Changes to a minibinder against a halobacterial output domain

The target is a halobacterial output domain-containing protein from Haloarculaceae.

Target sequence: MVDEPSSDDESPKRSLIKREVEPAEDEANFRVLETIADVEGVDVTALPPLYERIDHILDHLFDTPPAPEAQVVITFSYYGYRVRVDQEGHIELTRLNGAPESWNGQS

Starting binder: SEMEVIIEPRLPKKDTEKSERITRDTLEFARLLANDVLDMAKRKNYESVKVVELRPLSEDTLLMTVRIRYRPKPPQ

This is the structural model for those sequences.
């Protein structure tokens, strides 16, 4: 019985989501978009353009990285996620507090 | 609205010529990011783009924070 550990616990709904991508030139922004689109169950075109949010800052991580020993991590918020990306193509997503699904009393 | 981008490079402890090379390479990467921030600020797509923090986070990790403020787009 390996169905779910979340039958009586709601903490996993805000757990860390981990993906690994190839850290290929010109793909950093796309791989983040692709990862979030997959988690959200939508096409990447349904997401706000990441380039309008972060420009080329993230691109340097894959295009012109420093030596591997620098272990650079870039963290930003996007579409209700805290996103962490490193030089090796590890992408970590954490759902932020106050995400759109939070309760909103219409007072 | 605004967003902060946090960049965390590690610098090796100063013990060897190899670690000094890695430090210079890492600082050159930070310089590339700073130049990109200046370029972004020129493009008028953003209200402002600034390095708002650059400090040691620990003995071998730097913390660089870039703050981006966005212009609202006209509805039309």
């Amino acid at each position: 019985m390996v169905d779910e550990p979340s039958s009586d616990d709601e903490s996993p709904k805000r757990s860390l989501i981990k993906r690994e991508v190839e850290p290929a030139e010109d793909e950093a922004n796309f791989r983040v978009l692709e990862t979030i689109a997959d988690v959200e169950g939508v096409d990447v075109t349904a997401l706000p353009p990441l380039y309008e949010r972060i420009d080329h800052i993230l691109d340097h991580l894959f295009d012109t990285p420093p030596a591997p020993e620098a272990q650079v991590v870039i963290t930003f918020s996007y579409y209700g996620y805290r996103v962490r990306v490193d030089q090796e193509g590890h992408i970590e997503l954490t759902r932020l507090n106050g995400a759109p699904e939070s309760w909103n009393g219409q007072s | 609205s605004e967003m902060e981008v946090i960049i965390e490079p590690r610098l090796p402890k100063k013990d060897t010529e190899k670690s000094e090379r890695i430090t210079r390479d890492t600082l050159e990467f930070a310089r590339l990011l700073a130049n990109d921030v200046l370029d972004m600020a020129k493009r008028k797509n953003y209200e402002s783009v600034k390095v708002v923090e650059l400090r040691p986070l620990s003995e071998d990790t730097l913390l660089m924070t870039v703050r981006i403020r966005y212009r609202p787009k006209p509805p039309q």

All structures and binding effects described here were computed, and none was measured.

1. P9->A and F29->Y gave a better predicted binder, which became the running best. Position 29, on the binder's first helix, already lay against the target's H60, P66 and V72. Tyrosine kept those contacts and added hydrogen bonds to the backbone of target H60 and L61, something phenylalanine's side chain cannot do. Position 9, on the first strand, only grazed the target either way. The new bonds may have helped, but neither change was tested alone.

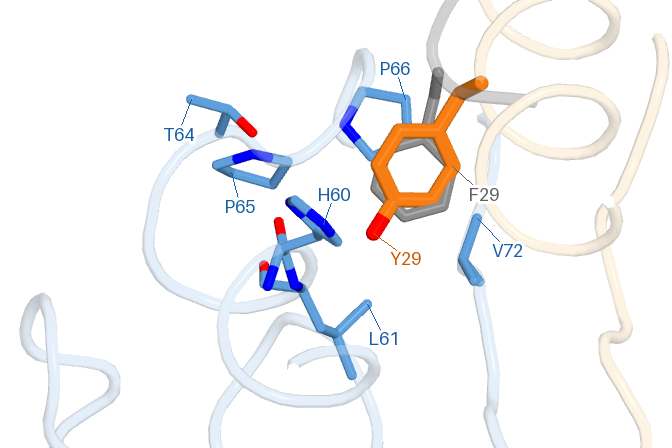
F29->Y beside target H60, L61, P66 and V72, with the old side chain gray, the new one orange and target residues blue. These views use one predicted model apiece and draw its polar contacts as dashes; the text goes by what most predictions agree on, which may be fewer bonds.

2. With I7->L, I22->V and R43->L, the modelled interface deteriorated sharply. Leucine at 7 settled against target V72 and I74, but the shorter valine at 22 lost hold of target E69. Leucine at 43 lay against target D55 and I57, with no charge to maintain arginine's salt bridge to D55. The pose also shifted, so the damage was hard to assign to one change.

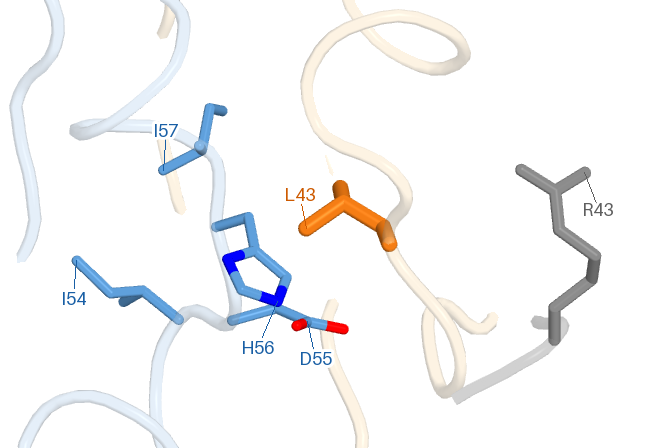
R43->L near target D55 and I57, with the old binder laid onto the new pose.

3. E2->Y and E8->V left predicted affinity about the same, and the running best stood. Binder position 2 went from no stable contact to brushing target Q106. Valine at 8 gave up the salt bridge to target R84 but kept the backbone hydrogen bond to target V73. Strand pairing uses main-chain atoms, which may explain the tolerance.

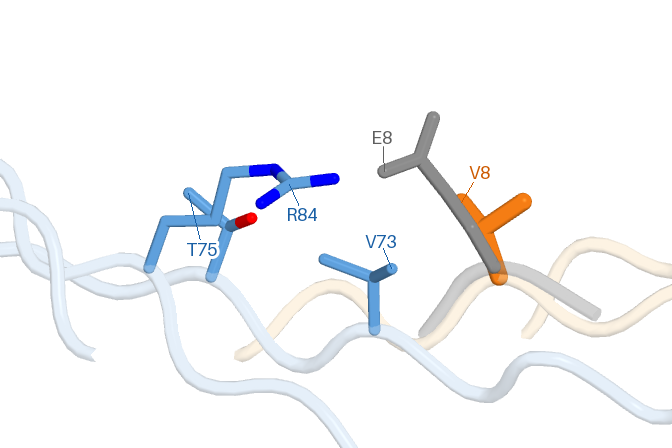
E8->V with target V73, T75 and R84.

4. K18->Y with Y29->N was expected to reduce affinity. On the binder's helix, tyrosine at 18 replaced a salt bridge to target E69 with a hydrogen bond and packing. The small, polar asparagine at 29 reached only target P66, losing the ring's contacts with H60 and V72 and its hydrogen bonds. Either the lost charge pair or the thinner packing could have been responsible.

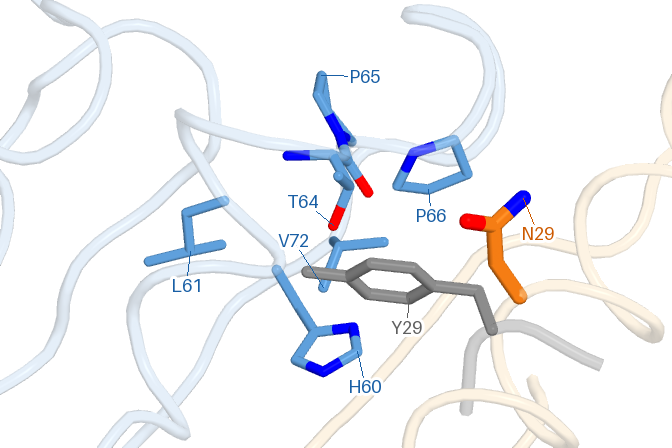
Y29->N among target H60, L61, P66 and V72.

5. The modelled interface improved with E2->Y, D36->M and I68->R, and this became the running best. Binder D36 had hydrogen bonded to target H60, whereas methionine lay against both I57 and H60. A flexible nonpolar chain plausibly suited that spot, and it also removed a negative charge near target D55. Binder positions 2 and 68 had no lasting target contact before or after, which pointed to M36 without isolating it. Binder Y29 meanwhile traded its backbone hydrogen bond with target L61 for one with T64.

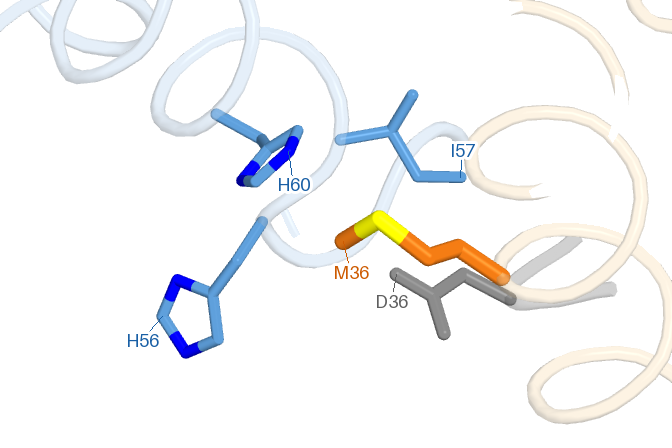
D36->M next to target H56, I57 and H60.

6. A9->P and K44->R made a far poorer predicted binder. Arginine at 44 kept the salt bridge to target E52 but lost lysine's hydrogen bond to that residue's backbone. Position 9 stayed at the fringe of the interface. Proline lacks an amide hydrogen and restricts the backbone, so it may have strained the binder's pairing strand, though the contacts alone hardly explained so large a drop.

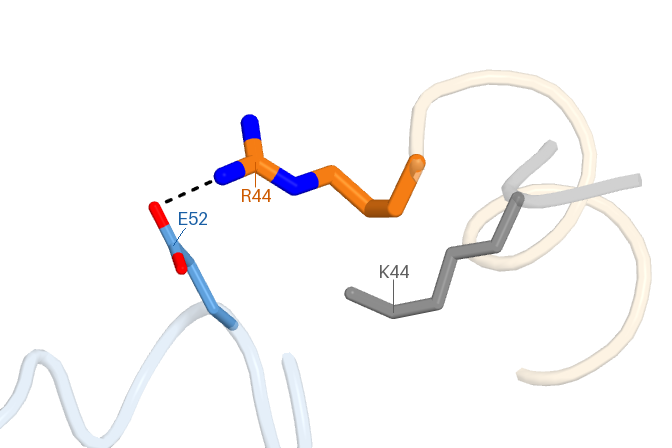
K44->R facing target E52.

7. E8->K, L33->N and M36->T were expected to reduce affinity greatly. Lysine at 8 kept the strand pairing but put a positive charge where glutamate had paired with target R84. Asparagine at 33 hydrogen bonded to target H60 and touched I57, but lost leucine's contact with I74. Threonine at 36 met target D55 and I57 and no longer H60. Charge repulsion and reduced nonpolar packing were both plausible causes.

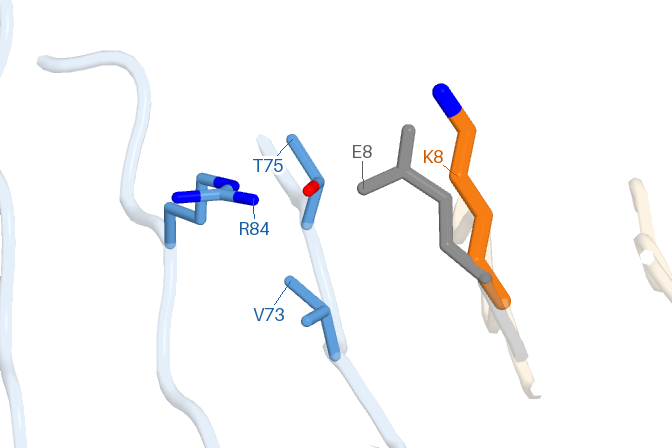
E8->K with target V73, T75 and R84.

8. After A9->P and M36->D, the modelled interface deteriorated severely. No reliable bound arrangement emerged, so there were no new contacts to read. Both changes restored starting residues, returning proline to the binder's strand and replacing the methionine against target I57 and H60 with an acid. Their individual costs could not be separated.

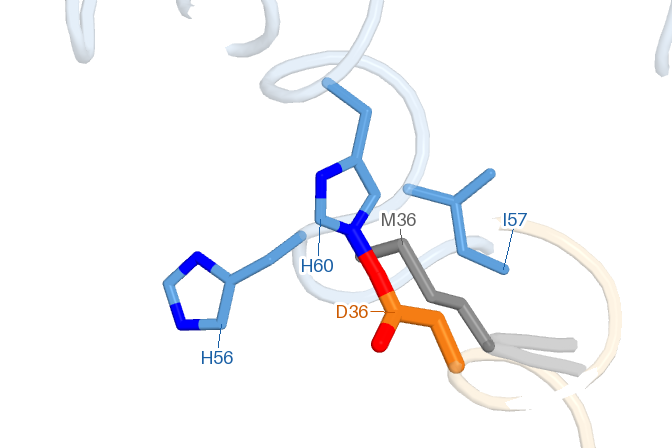
M36->D by target H56, I57 and H60.

9. R10->K plus L32->I produced a much poorer predicted binder. Lysine at 10 retained the backbone bond to target A70 and the packing against Q71, but not arginine's hydrogen bond to Q71. Isoleucine at 32 only skimmed target H60, where leucine had rested against it. These were modest losses, and they did not account well for the size of the effect.

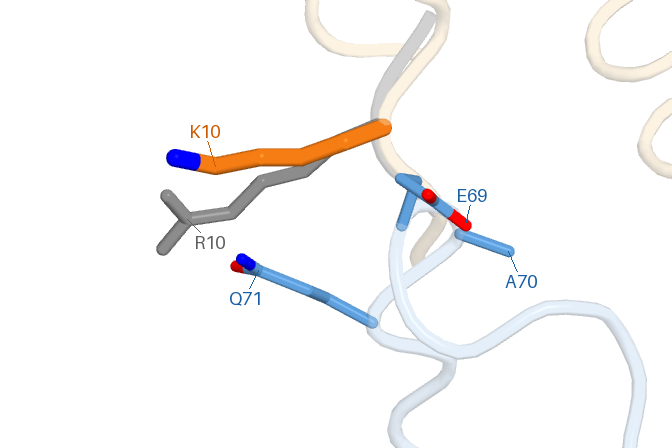
R10->K alongside target E69, A70 and Q71.

10. Combining V5->M, E8->Y and T26->I was expected to reduce affinity steeply. Binder V5 had contacted target I54, E8 had formed a salt bridge with R84, and T26 had sat against A70. All three replacements were larger, so crowding was possible, but the complex could not be modelled with enough certainty to tell.

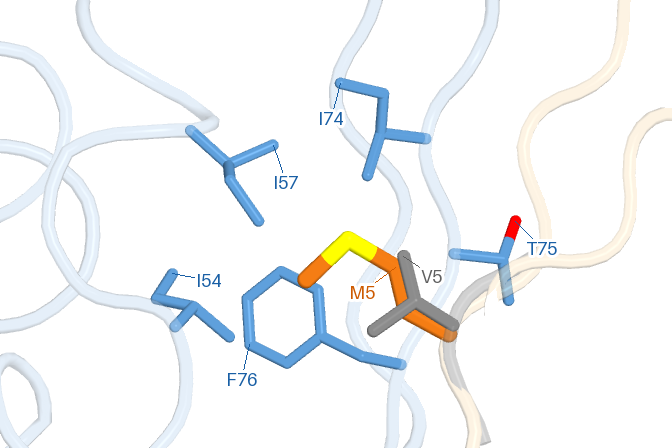
V5->M near target I54, I57, I74 and F76.

11. Y29->V, L32->Y and M36->N yielded a roughly equal predicted binder and were not carried forward. Valine at 29 retained only the contact with target P66. Tyrosine at 32 lay against target H60, as leucine had, while asparagine at 36 hydrogen bonded to H60 and the backbone of I57. Those bonds may have offset the missing ring at 29. Evidently neither Y29 nor M36 was indispensable in this combination.

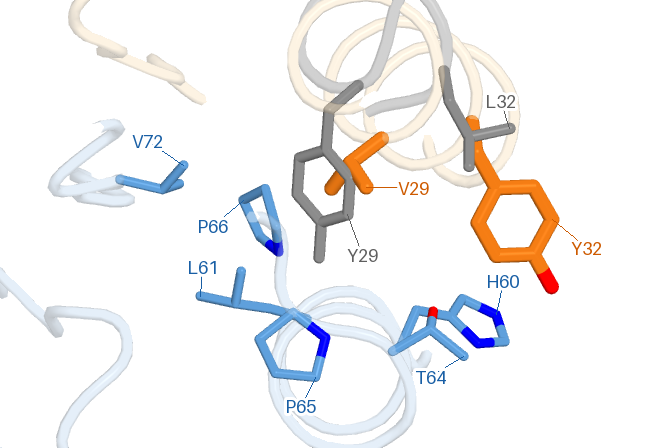
Y29->V and L32->Y around target H60, L61 and P66.

12. The modelled interface held steady with A9->V and Y29->F, leaving the running best in place. Valine at 9 made firmer contact with target V72. Phenylalanine at 29 lost the hydrogen bonds to the target backbone but still nestled among H60, L61, P65 and P66, and also reached V72. This suggested that the ring mattered more than the hydroxyl, unless the valine was compensating.

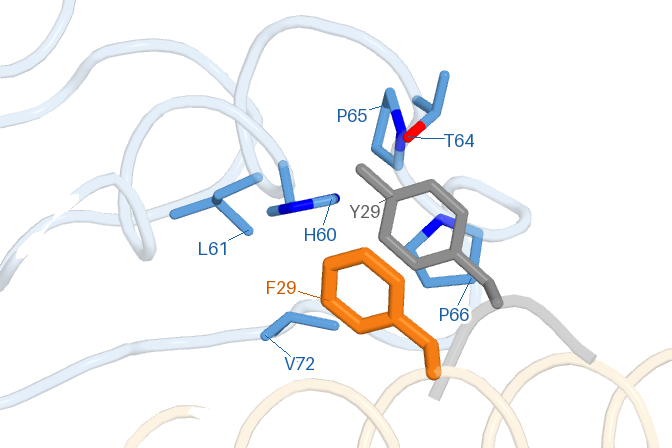
Y29->F among target H60, L61, P65, P66 and V72.

13. A far poorer predicted binder came from A9->L, Y29->A and L33->V. The model could not place it on the target with confidence. Alanine removed the ring that had lain between target H60 and P66, valine shortened the side chain that had reached target I74, and leucine added bulk to the binder's strand. Shrinking two helix contacts together may have left too little packing.

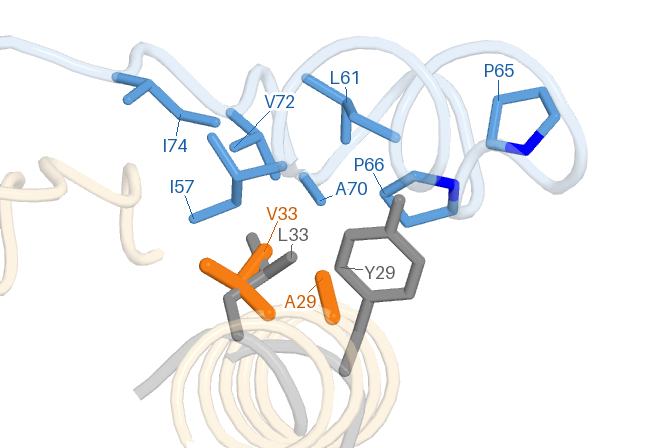
Y29->A and L33->V opposite target I57, L61, P66 and I74.

14. V5->K, E8->R and Y29->W were expected to reduce affinity drastically, and no trustworthy complex was found. The binder's strand gained positive charges where it had met target I54, which is nonpolar, and R84, which is itself positive. Tryptophan might also have been too large for the space by target H60 and P66, but it was never tried without those charges.

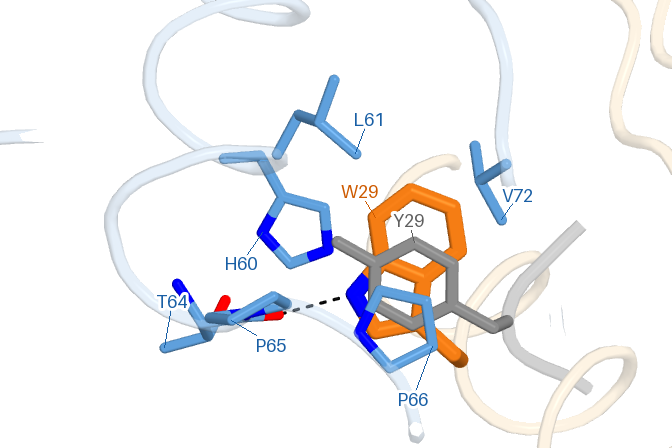
Y29->W near target H60, L61, T64 and P66.

15. The modelled interface deteriorated badly with A9->V, I22->P and Y29->E, leaving the binder's placement uncertain. Valine at 9 had been tolerated in trial 12, so the other changes were likelier causes. Proline could have disrupted the binder's helix where I22 had met target E69, and glutamate put a charge into the largely nonpolar site around target L61 and P66.

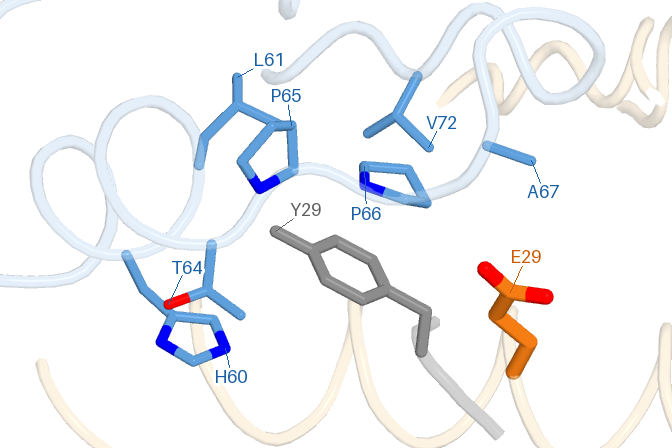
Y29->E near target H60, L61 and P66, with the variant laid onto the earlier design's pose.

16. I7->M, L32->N and M36->H resulted in a much poorer predicted binder. Methionine at 7 made closer contact with target V72, but neither asparagine at 32 nor histidine at 36 engaged the target consistently. Their predecessors had both lain against target H60, and M36 against I57 too. Losing that coverage probably outweighed anything gained on the strand.

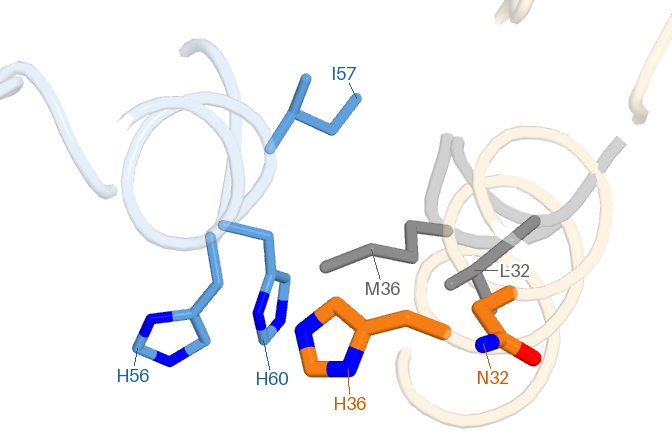
M36->H and L32->N by target H56, I57 and H60.

17. With I22->N, Y29->D and M36->Y, the expected result was a large reduction in affinity. Tyrosine at 36 spread across target D55, H56, I57 and H60, hydrogen bonding to D55 and the H56 backbone. However, aspartate at 29 touched only target P66, and asparagine at 22 scarcely reached target E69. Whatever the tyrosine offered, it apparently could not make up for those losses.

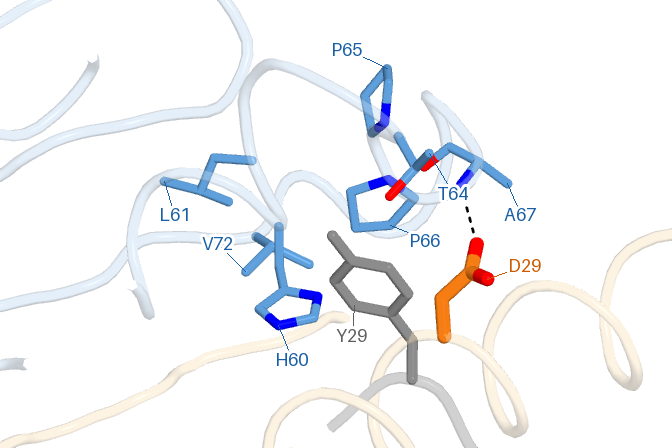
Y29->D among target H60, L61, P66 and V72.

18. R10->L, K18->H and L32->T had no clear effect on predicted affinity and were not kept. Leucine at 10 preserved the backbone bond to target A70 and the packing against Q71, without hydrogen bonding to Q71. Histidine at 18 came faintly into contact with target E69, and threonine at 32 only brushed target H60. Much the same contacts were lost in trial 9, so those losses alone could not explain the drop there.

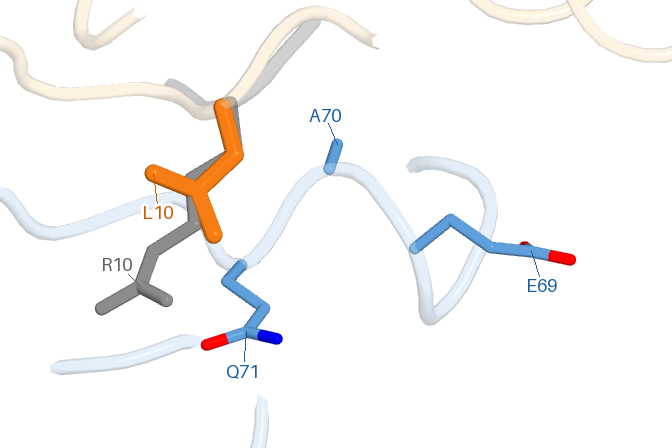
R10->L alongside target E69, A70 and Q71.

19. E8->Q, Y29->Q and V37->F caused the modelled interface to deteriorate substantially. Glutamine at 8 kept the strand pairing but lost the salt bridge to target R84. Glutamine at 29 still bonded to the target's T64 backbone and touched P66, but left H60, L61 and P65. Phenylalanine at 37 met target I57, as valine had. Since the salt bridge had been expendable in trial 3, the missing ring or the bulk at 37 seemed likelier explanations.

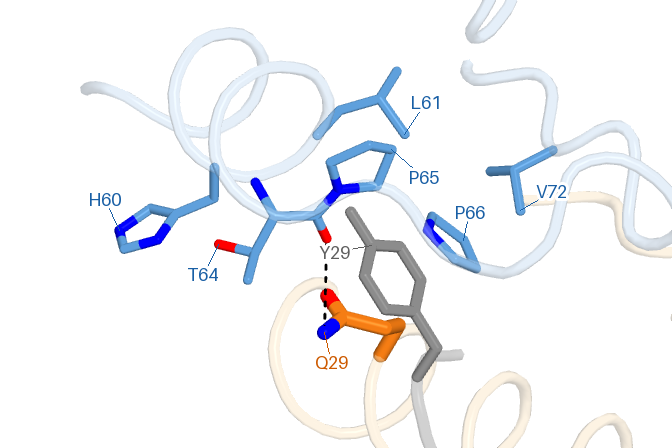
Y29->Q near target H60, L61, T64 and P66.

The best design overall came from trial 5. It carried E2->Y, P9->A, F29->Y, D36->M and I68->R, and was a far better predicted binder than the start, with a confidently modelled interface.

Final binder: SYMEVIIEARLPKKDTEKSERITRDTLEYARLLANMVLDMAKRKNYESVKVVELRPLSEDTLLMTVRRRYRPKPPQ

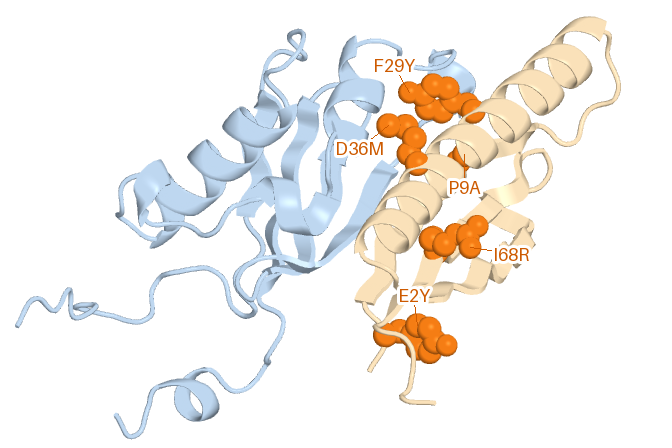
The whole final complex, with the target pale blue, the binder pale orange and side chains that differ from the start as orange spheres.

For this target, the predictions favor a strand and a helix working together. Binder positions 6, 8 and 10 paired through their backbones with target T75, V73 and A70, while V5 covered target I54. Alanine or valine suited position 9. Glutamate at 8 added a salt bridge to target R84, although valine was tolerated.

On the helix, the predictions favor tyrosine or phenylalanine at 29, against target H60, L61, P65 and P66. Valine held up there only alongside changes at 32 and 36. They also favor nonpolar L32, L33, M36 and V37 over target I57, H60 and I74, though 32 accepted some variety and a hydrogen-bonding asparagine served at 36 in one combination. Binder I22, T26 and M40 extended the packing, and positive R43 and K44 complemented target D55 and E52.

The predictions argue against proline at 9 or 22, a positive charge at 8, an acid at 36, small or polar replacements at 33, and alanine or nonaromatic polar residues at 29. Each of these appeared only alongside other changes, so they are cautions rather than isolated effects.